# A nanobody against glycine cleavage system H protein

The starting design is a 117-residue nanobody (VHH) modelled against the glycine cleavage system H protein of Bordetella avium. All structures and binding effects here are computed and would need experimental confirmation.

Target: MSLPTDRKYTTSHEWVKAEGDVFVVGITENAQDQLGDLVFVGDVSVGANLKAGETAGVVESVKAASDIYAPVDGVIVAFNDELEANPNLINESAFTAWIFKIKPLNAADADKLLDAAGYEAVANG

Starting nanobody: QVQLQESGGGLVQAGGSLRLSCAASGSINSGFVLGWYRQAPGKQRELVAVIFLGNSMYADSVKGRFTISRDNAKNTVYLQMDSLRPEDTAVYYCNALDVSGDLEEYWGQGTQVTVSS

The two are predicted to dock like this:
């Protein structure tokens, strides 16, 4: 269960990977494992302007619901609509099954996020 | 294929106003995120304003002074710049991001804005 080093992480268990001028966002393997089998991913409003830490969407399992938070200030530019029919793609491959893409207002805001080592401390603590 | 052409730049005194236009060739639809960037000499290019699906967002340095808007009939994006300051001096670039697939990005050639004190 090694964490990818090609991306950044939040204390709320999102991973953030740059793809050109947008950030691709999902939840970590630890987060999906703790949630269990997902039955819903949604409430992502494409076009919404969000501040870092604001709710960007919701993931729901048979046992819990959790908000997904914007990792940086920006505008939501895409939702992964494969997750409407198949939320369990996140359970199968959390680091591939992205949830939304956000165009950051300031790309340097990613420098405030955790690297893999920093997130490992949060996940194990 | 989309091509972007900025116009409306120039020399203006501090406190003045300019309106930049960005004309698009080709079809710009609701799946495009449209924006303005600027780059001052010796500085990195920074996002100034973005409009997507009717919602606008601004850099803190221009909030309250600049307004981005879109005219779908004219296939044009505008940046109204009011209360201009010398630190707004930069080349301003129009940007379009097609989010309906592979995130194709398009840039204009830029238009110079110079604000004198």
């Amino acid at each position: 269960m090694s964490l990818p080093t090609d991306r950044k992480y939040t204390t709320s268990h999102e991973w953030v990977k740059a793809e050109g001028d947008v950030f691709v966002v999902g939840i970590t393997e630890n987060a999906q494992d703790q949630l269990g089998d997902l039955v819903f991913v949604g409430d992502v409003s494409v076009g919404a302007n969000l501040k870092a830490g604001e709710t960007a969407g919701v993931v729901e399992s048979v046992k819990a619901a959790s908000d997904i938070y914007a990792p940086v200030d920006g505008v939501i530019v895409a939702f992964n609509d494969e997750l409407e029919a198949n939320p369990n793609l996140i359970n199968e491959s959390a680091f591939t099954a992205w949830i939304f893409k956000i165009k950051p207002l300031n790309a340097a805001d990613a420098d405030k996020l955790l690297d893999a080592a920093g997130y490992e401390a949060v996940a194990n603590g | 294929q989309v091509q972007l052409q900025e116009s409306g730049g120039g020399l203006v005194q501090a406190g003045g106003s300019l309106r930049l236009s960005c004309a698009a060739s080709g079809s710009i639809n609701s799946g495009f995120v449209l924006g303005w960037y600027r780059q001052a000499p010796g500085k990195q290019r920074e996002l100034v304003a973005v409009i997507f699906l009717g919602n606008s967002m601004y850099a803190d340095s221009v909030k309250g002074r600049f307004t981005i808007s879109r005219d779908n009939a004219k296939n044009t994006v505008y940046l109204q710049m009011d209360s201009l300051r010398p630190e707004d001096t930069a080349v301003y670039y129009c940007n379009a991001l097609d989010v309906s697939g592979d995130l194709e990005e398009y840039w204009g050639q830029g238009t110079q804005v110079t604000v004198s004190s």

Numbering is sequential along each chain and follows no antibody scheme.

The nanobody sits against a surface made mostly of strands. In CDR2, Phe52 lies across the target's Val46, Gly47, Val75 and Val77, while Asn55 and Ser56 form hydrogen bonds to the target's Gly47 and Asn49. Val33 in CDR1 and Tyr37 in the framework meet the target's Lys103, and CDR3 extends toward the target's Asp21 and Val22.

Each candidate carries one or two swaps in the nanobody and is compared with the baseline, the best design so far.

## 1. Leu53→Val + Leu103→Asn

Leu53→Val + Leu103→Asn is worth a look, because it is predicted to impair binding severely. In the baseline, Leu53 in CDR2 rests against the target's Val46 and Gly47, and Leu103 in CDR3 against the target's Glu19 and Val22. The candidate cannot be placed reliably on the target. Shortening one leucine and making the other polar could both cost nonpolar contact, but their effects cannot be separated. Both leucines stay.

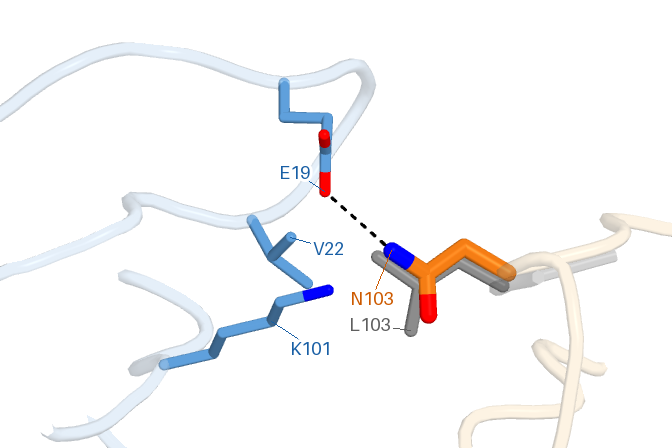
Leu103→Asn is shown beside the target's Glu19, Val22 and Lys101, with the old side chain gray, the new one orange and target residues blue. Dashes in these pictures mark polar contacts in a single prediction; only those that persist from model to model count as bonds in the text.

## 2. Leu97→Tyr

Relative to the baseline, Leu97→Tyr makes the predicted interaction much weaker. Leu97, in CDR3, only grazes the target's Val22 and Lys103, and with tyrosine no dependable binding geometry emerges. Light contact need not mean spare room, and the rigid ring may be too bulky here. The swap is dropped.

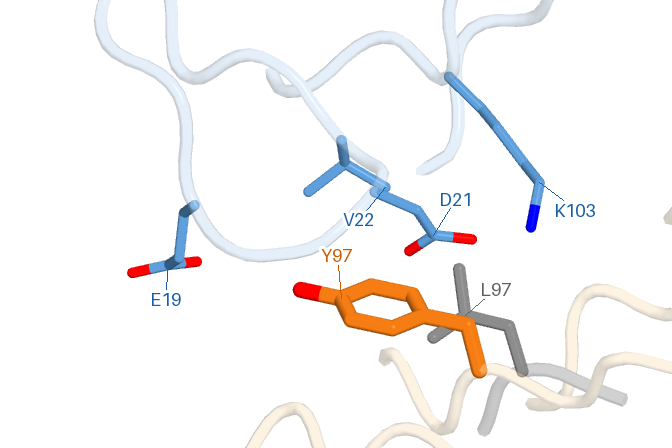
Leu97→Tyr is shown with the target's Glu19, Asp21, Val22 and Lys103.

## 3. Phe52→Ser

Following Phe52→Ser, the nanobody is expected to bind more weakly. The ring's contact with the target's valine-rich patch gives way to hydrogen bonds with the target's Gly47 backbone and Asn49. The nanobody shifts, gaining some contacts but losing the bonds from its Tyr37 to the target's Lys103 and from its Asn55 to the target's Gly47. The new polar contacts apparently cannot replace a broad nonpolar face, so Phe52 stays.

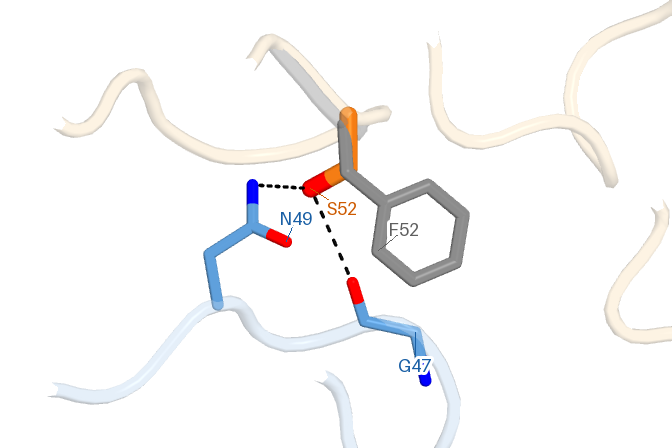
Phe52→Ser is shown near the target's Gly47 and Asn49, with the old binder laid onto the new pose.

## 4. Asn55→Leu

Flagging Asn55→Leu: it is predicted to be far looser than the baseline. Asn55, in CDR2, forms a hydrogen bond to the backbone of the target's Gly47, which a leucine side chain cannot do. The candidate's placement becomes uncertain, suggesting that this bond helps locate the loop. Asparagine is kept.

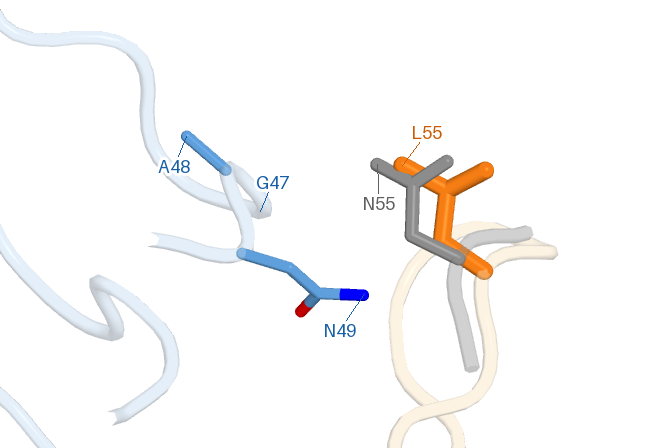
Asn55→Leu is shown beside the target's Gly47, Ala48 and Asn49.

## 5. Val50→Phe

The computed verdict on Val50→Phe is essentially unchanged binding. Val50, in CDR2, just brushes the target's Val75, whereas phenylalanine presses against both Val75 and the target's Lys103. The nanobody's Tyr37 also gains a hydrogen bond to the target's Asp21. However, its Phe52 loses the target's Val75, and its Ser56 loses the bond to the target's Asn49. Gains and losses seem to cancel, and the baseline stands.

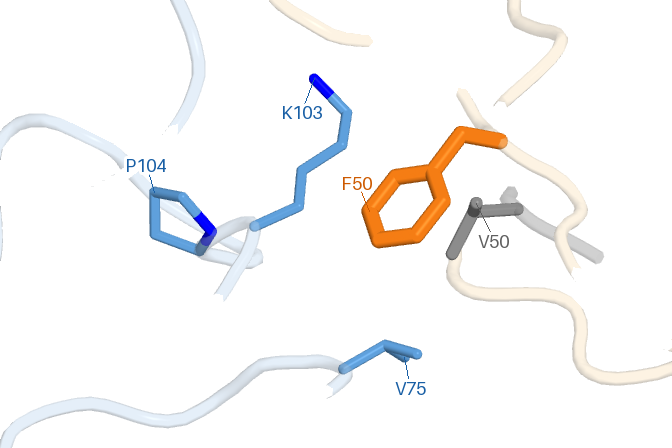
Val50→Phe is shown with the target's Val75, Lys103 and Pro104.

## 6. Phe52→Trp + Leu103→Gly

Phe52→Trp + Leu103→Gly merits a look, because it sharply impairs predicted binding. The candidate has no trustworthy position on the target. Tryptophan may fit the target's valine patch poorly, while glycine removes the side chain that meets the target's Glu19 and Val22 and makes CDR3 more flexible. Either could be responsible, and neither is kept.

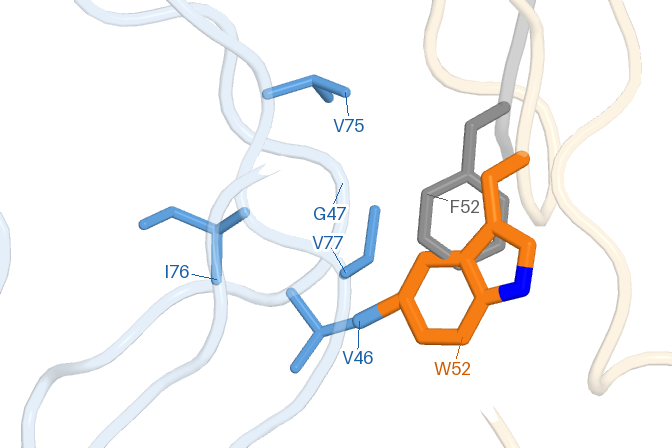
Phe52→Trp is shown with the target's Val46, Gly47, Val75, Ile76 and Val77.

## 7. Glu105→Arg

Against the baseline, Glu105→Arg makes the modelled interaction far weaker. Glu105, in CDR3, sits against the target's Asp21, bringing like charges together. Reversing the charge looks attractive on paper, yet the candidate cannot be docked with any certainty. Arginine may be too long, or may be repelled by the target's nearby Lys103. The swap is dropped.

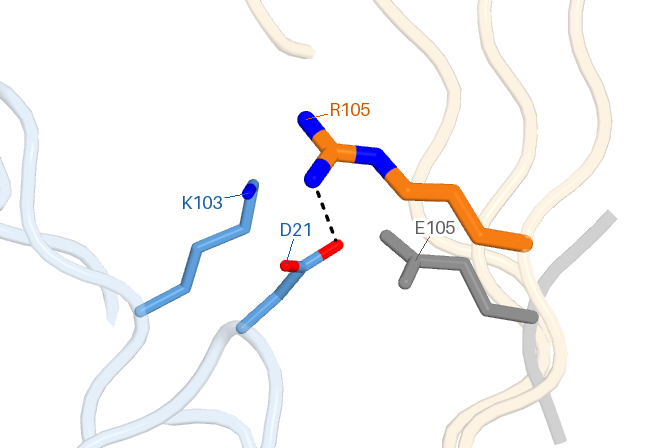
Glu105→Arg is shown beside the target's Asp21 and Lys103.

## 8. Phe52→Asp + Leu103→Ala

Following Phe52→Asp + Leu103→Ala, predicted binding is weaker. Asp52 leaves the valine patch and only skims the target's Asn49, while Ala103 trades the target's Glu19 and Val22 for faint contact with its Val46 and Val77. The nanobody shifts, and its Asn55 and Ser56 lose their original hydrogen bonds. Both swaps remove nonpolar surface, which probably contributes, and neither goes forward.

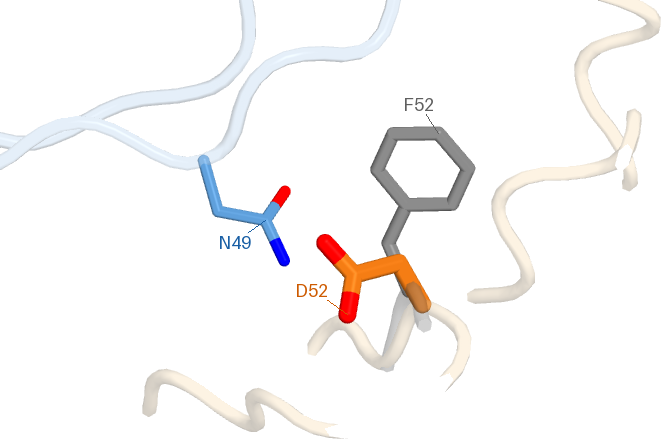
Phe52→Asp is shown near the target's Asn49, with the old binder laid onto the new pose.

## 9. Leu103→Ile + Glu105→Ser

Flagging Leu103→Ile + Glu105→Ser: it is predicted to be tighter than the baseline. Ile103 keeps contact with the target's Val22 but lets go of its Glu19. Ser105 replaces the like-charge pairing at the target's Asp21 with a hydrogen bond, and the nanobody's Leu97 now settles against that aspartate too. A small, neutral donor plausibly suits this acidic spot, although neither swap can be credited alone. Both enter the baseline.

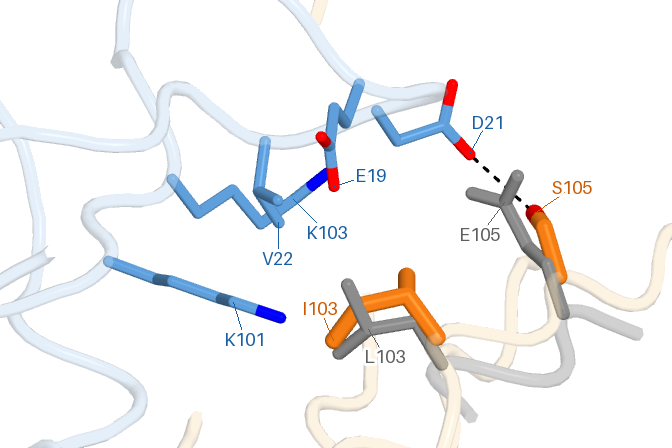
Leu103→Ile + Glu105→Ser is shown with the target's Glu19, Asp21, Val22, Lys101 and Lys103.

## 10. Ile103→Phe

The verdict on Ile103→Phe is improved predicted binding. Isoleucine rests only on the target's Val22, while phenylalanine also reaches its Val77 and Lys101. The ring probably covers more nonpolar surface, including the hydrocarbon stem of the lysine. Elsewhere, the nanobody's Met57 exchanges contact with the target's Val75 for its Asp73. Phe103 joins the baseline.

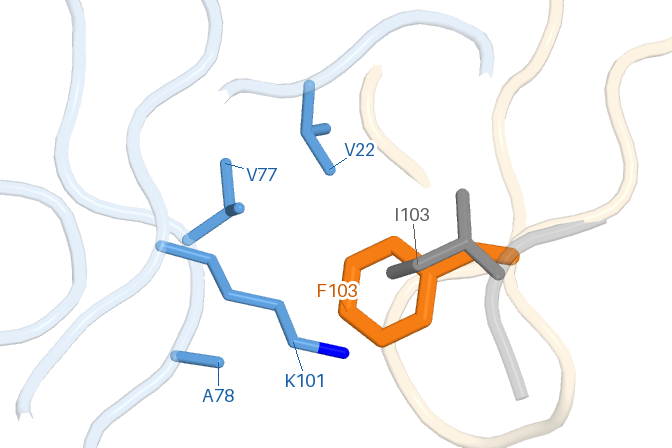
Ile103→Phe is shown with the target's Val22, Val77, Ala78 and Lys101.

## 11. Met57→Ala

Met57→Ala is worth a look, because it leaves predicted binding about where it is. Met57, in CDR2, lies along the target's Asn49, Asp73, Gly74 and Leu105. Alanine retains Asn49 and Leu105, so the contacts that need methionine's length seem to add little. With no clear gain, Met57 stays.

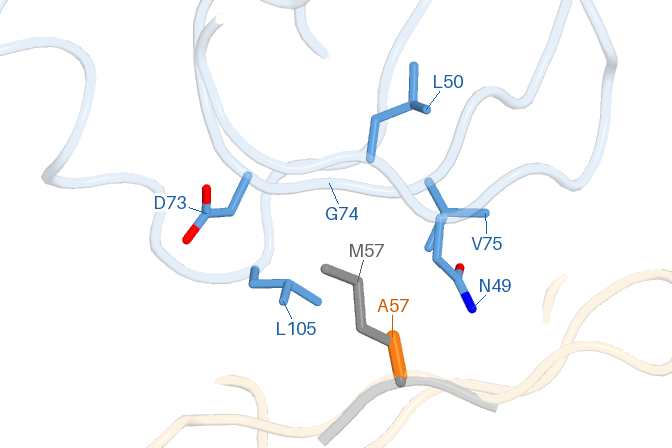
Met57→Ala is shown with the target's Asn49, Leu50, Asp73, Gly74, Val75 and Leu105.

## 12. Val99→His

Relative to the baseline, Val99→His makes the computed interaction much weaker. Both residues at this CDR3 position touch the target's Val77. The candidate even gains a salt bridge from its Asp60 to the target's Lys51 and a hydrogen bond from its Asn95 to the target's Lys103. The contacts do not explain the loss, though a larger, polar ring may be a poor partner for valine. Val99 is kept.

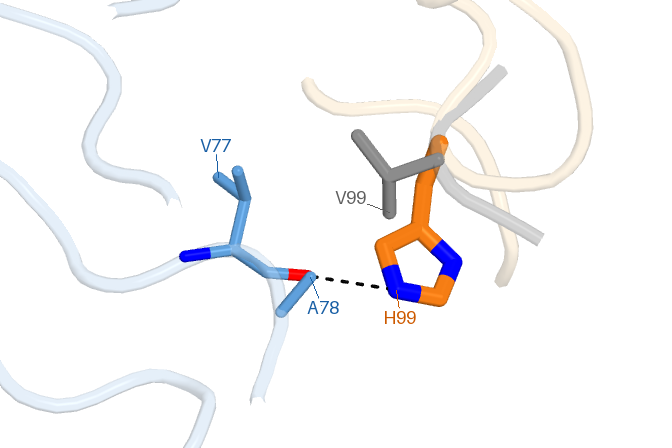
Val99→His is shown beside the target's Val77 and Ala78.

## 13. Ser56→Asn + Met57→Ile

Following Ser56→Asn + Met57→Ile, the nanobody is expected to bind far more weakly. The backbone of Ser56 bonds to the target's Asn49, but Asn56 makes no lasting contact. Ile57 keeps the target's Asn49 and Leu105 and trades its Asp73 and Gly74 for Val75, while the nanobody's Val50 loses the target's Lys103. Since alanine is tolerated at position 57, the lost hydrogen bond is a reasonable suspect, but either swap could disturb the loop. Both are dropped.

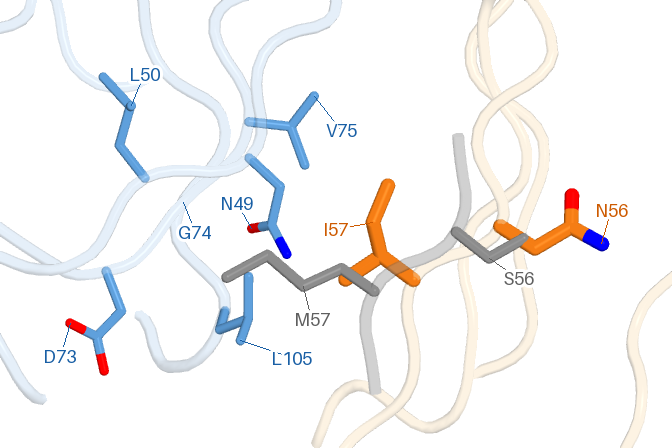
Ser56→Asn + Met57→Ile is shown with the target's Asn49, Leu50, Asp73, Gly74, Val75 and Leu105.

## 14. Ala59→Pro

Flagging Ala59→Pro: the prediction is tighter binding than the baseline. Before and after, this CDR2 residue makes only glancing contact with the target's Leu105, so the contacts do not account for the gain. Proline restricts the backbone and may steady this stretch in a useful shape. Pro59 is carried forward.

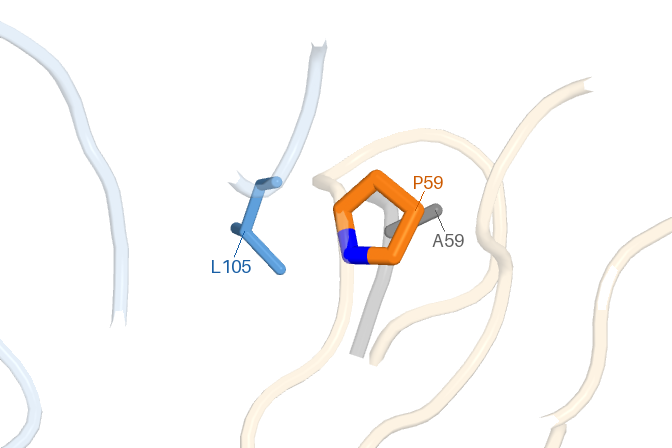
Ala59→Pro is shown beside the target's Leu105.

## 15. Phe52→Thr + Asn95→Gly

The predicted verdict on Phe52→Thr + Asn95→Gly is greatly reduced binding. Threonine is too small to span the valine patch as Phe52 does, and glycine removes a side chain at the base of CDR3 that lightly meets the target's Lys103. No credible pose results. Losing the ring is a likely factor, given the serine result, but the glycine may also matter. The baseline stands.

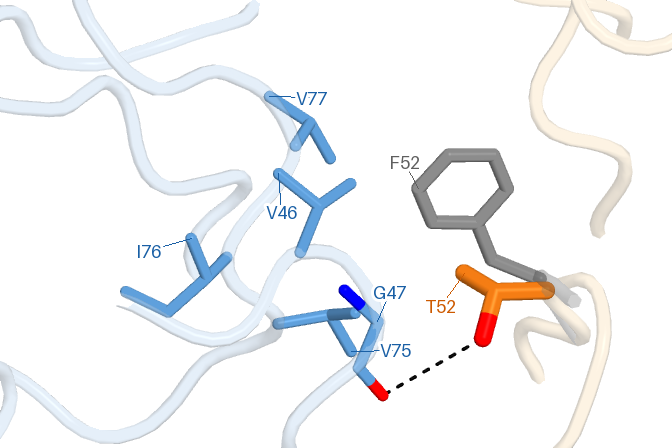
Phe52→Thr is shown with the target's Val46, Gly47, Val75, Ile76 and Val77.

## 16. Phe52→Ile

Phe52→Ile deserves a look, because it is predicted to impair binding heavily. Isoleucine holds on to the target's Gly47 and Val77 but misses its Val46 and Val75, and the nanobody's Met57 loses the target's Asp73. Nonpolar character alone is apparently not enough, and the patch seems to suit the flat shape of phenylalanine. Phe52 stays.

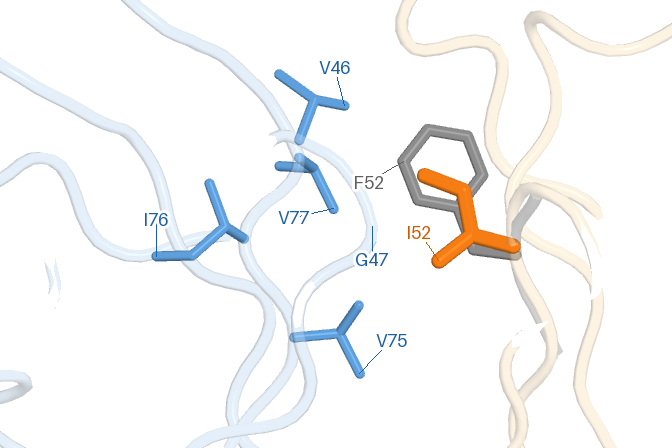
Phe52→Ile is shown with the target's Val46, Gly47, Val75, Ile76 and Val77.

## 17. Ser56→Thr + Phe103→Asp

Compared with the baseline, Ser56→Thr + Phe103→Asp makes the predicted interaction weaker. Thr56 preserves the backbone bond to the target's Asn49. Asp103 forms a salt bridge with the target's Lys101 but gives up the ring's contact with that lysine and the target's Val22. An exposed charge pair may be worth less than this nonpolar cover, although a threonine effect cannot be excluded. Neither swap is kept.

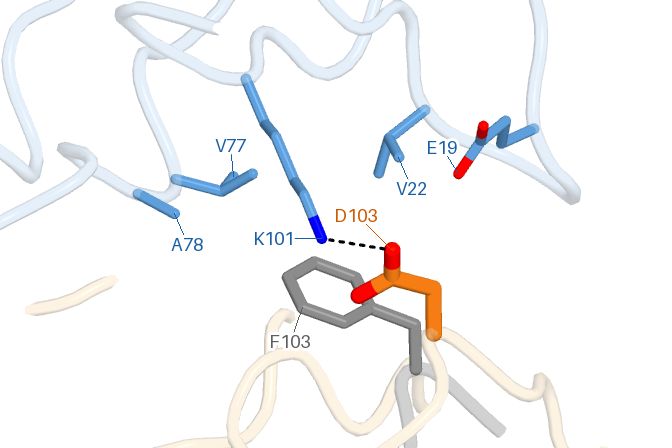
Phe103→Asp is shown with the target's Glu19, Val22, Val77, Ala78 and Lys101.

## The best design and what the target wants

The best design is candidate 14, which differs from the start by Ala59→Pro + Leu103→Phe + Glu105→Ser. It is predicted to bind far better than the starting nanobody, and its interface is modelled with confidence.

Final nanobody: QVQLQESGGGLVQAGGSLRLSCAASGSINSGFVLGWYRQAPGKQRELVAVIFLGNSMYPDSVKGRFTISRDNAKNTVYLQMDSLRPEDTAVYYCNALDVSGDFESYWGQGTQVTVSS

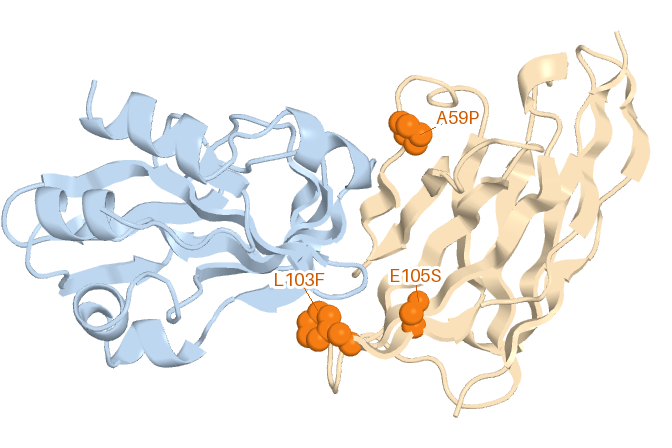
The whole final complex is shown with the target pale blue, the binder pale orange and the side chains that differ from the start as orange spheres.

The predictions favor nonpolar cover over the target's valines. The nanobody's Phe52 spans the patch formed by the target's Val46, Gly47, Val75 and Val77, and every candidate that replaces it fares worse. Small nonpolar side chains at nanobody positions 33 and 99 flank the target's Val77, and a phenylalanine at 103 covers the target's Val22 and Lys101.

Around this core, the predictions favor neutral hydrogen bonds: from the nanobody's Asn55 to the target's Gly47 backbone, from its Ser56 backbone to the target's Asn49, and from its Tyr37 to the target's Lys103. Ser105 appears to suit the target's Asp21, though it is only tested alongside another swap. Proline is preferred to alanine at nanobody position 59, while 50 tolerates phenylalanine and 57 tolerates alanine.

In the nanobody, the predictions argue against tyrosine at 97, histidine at 99, arginine at 105 and leucine at 55, and against trading either phenylalanine ring for a polar contact.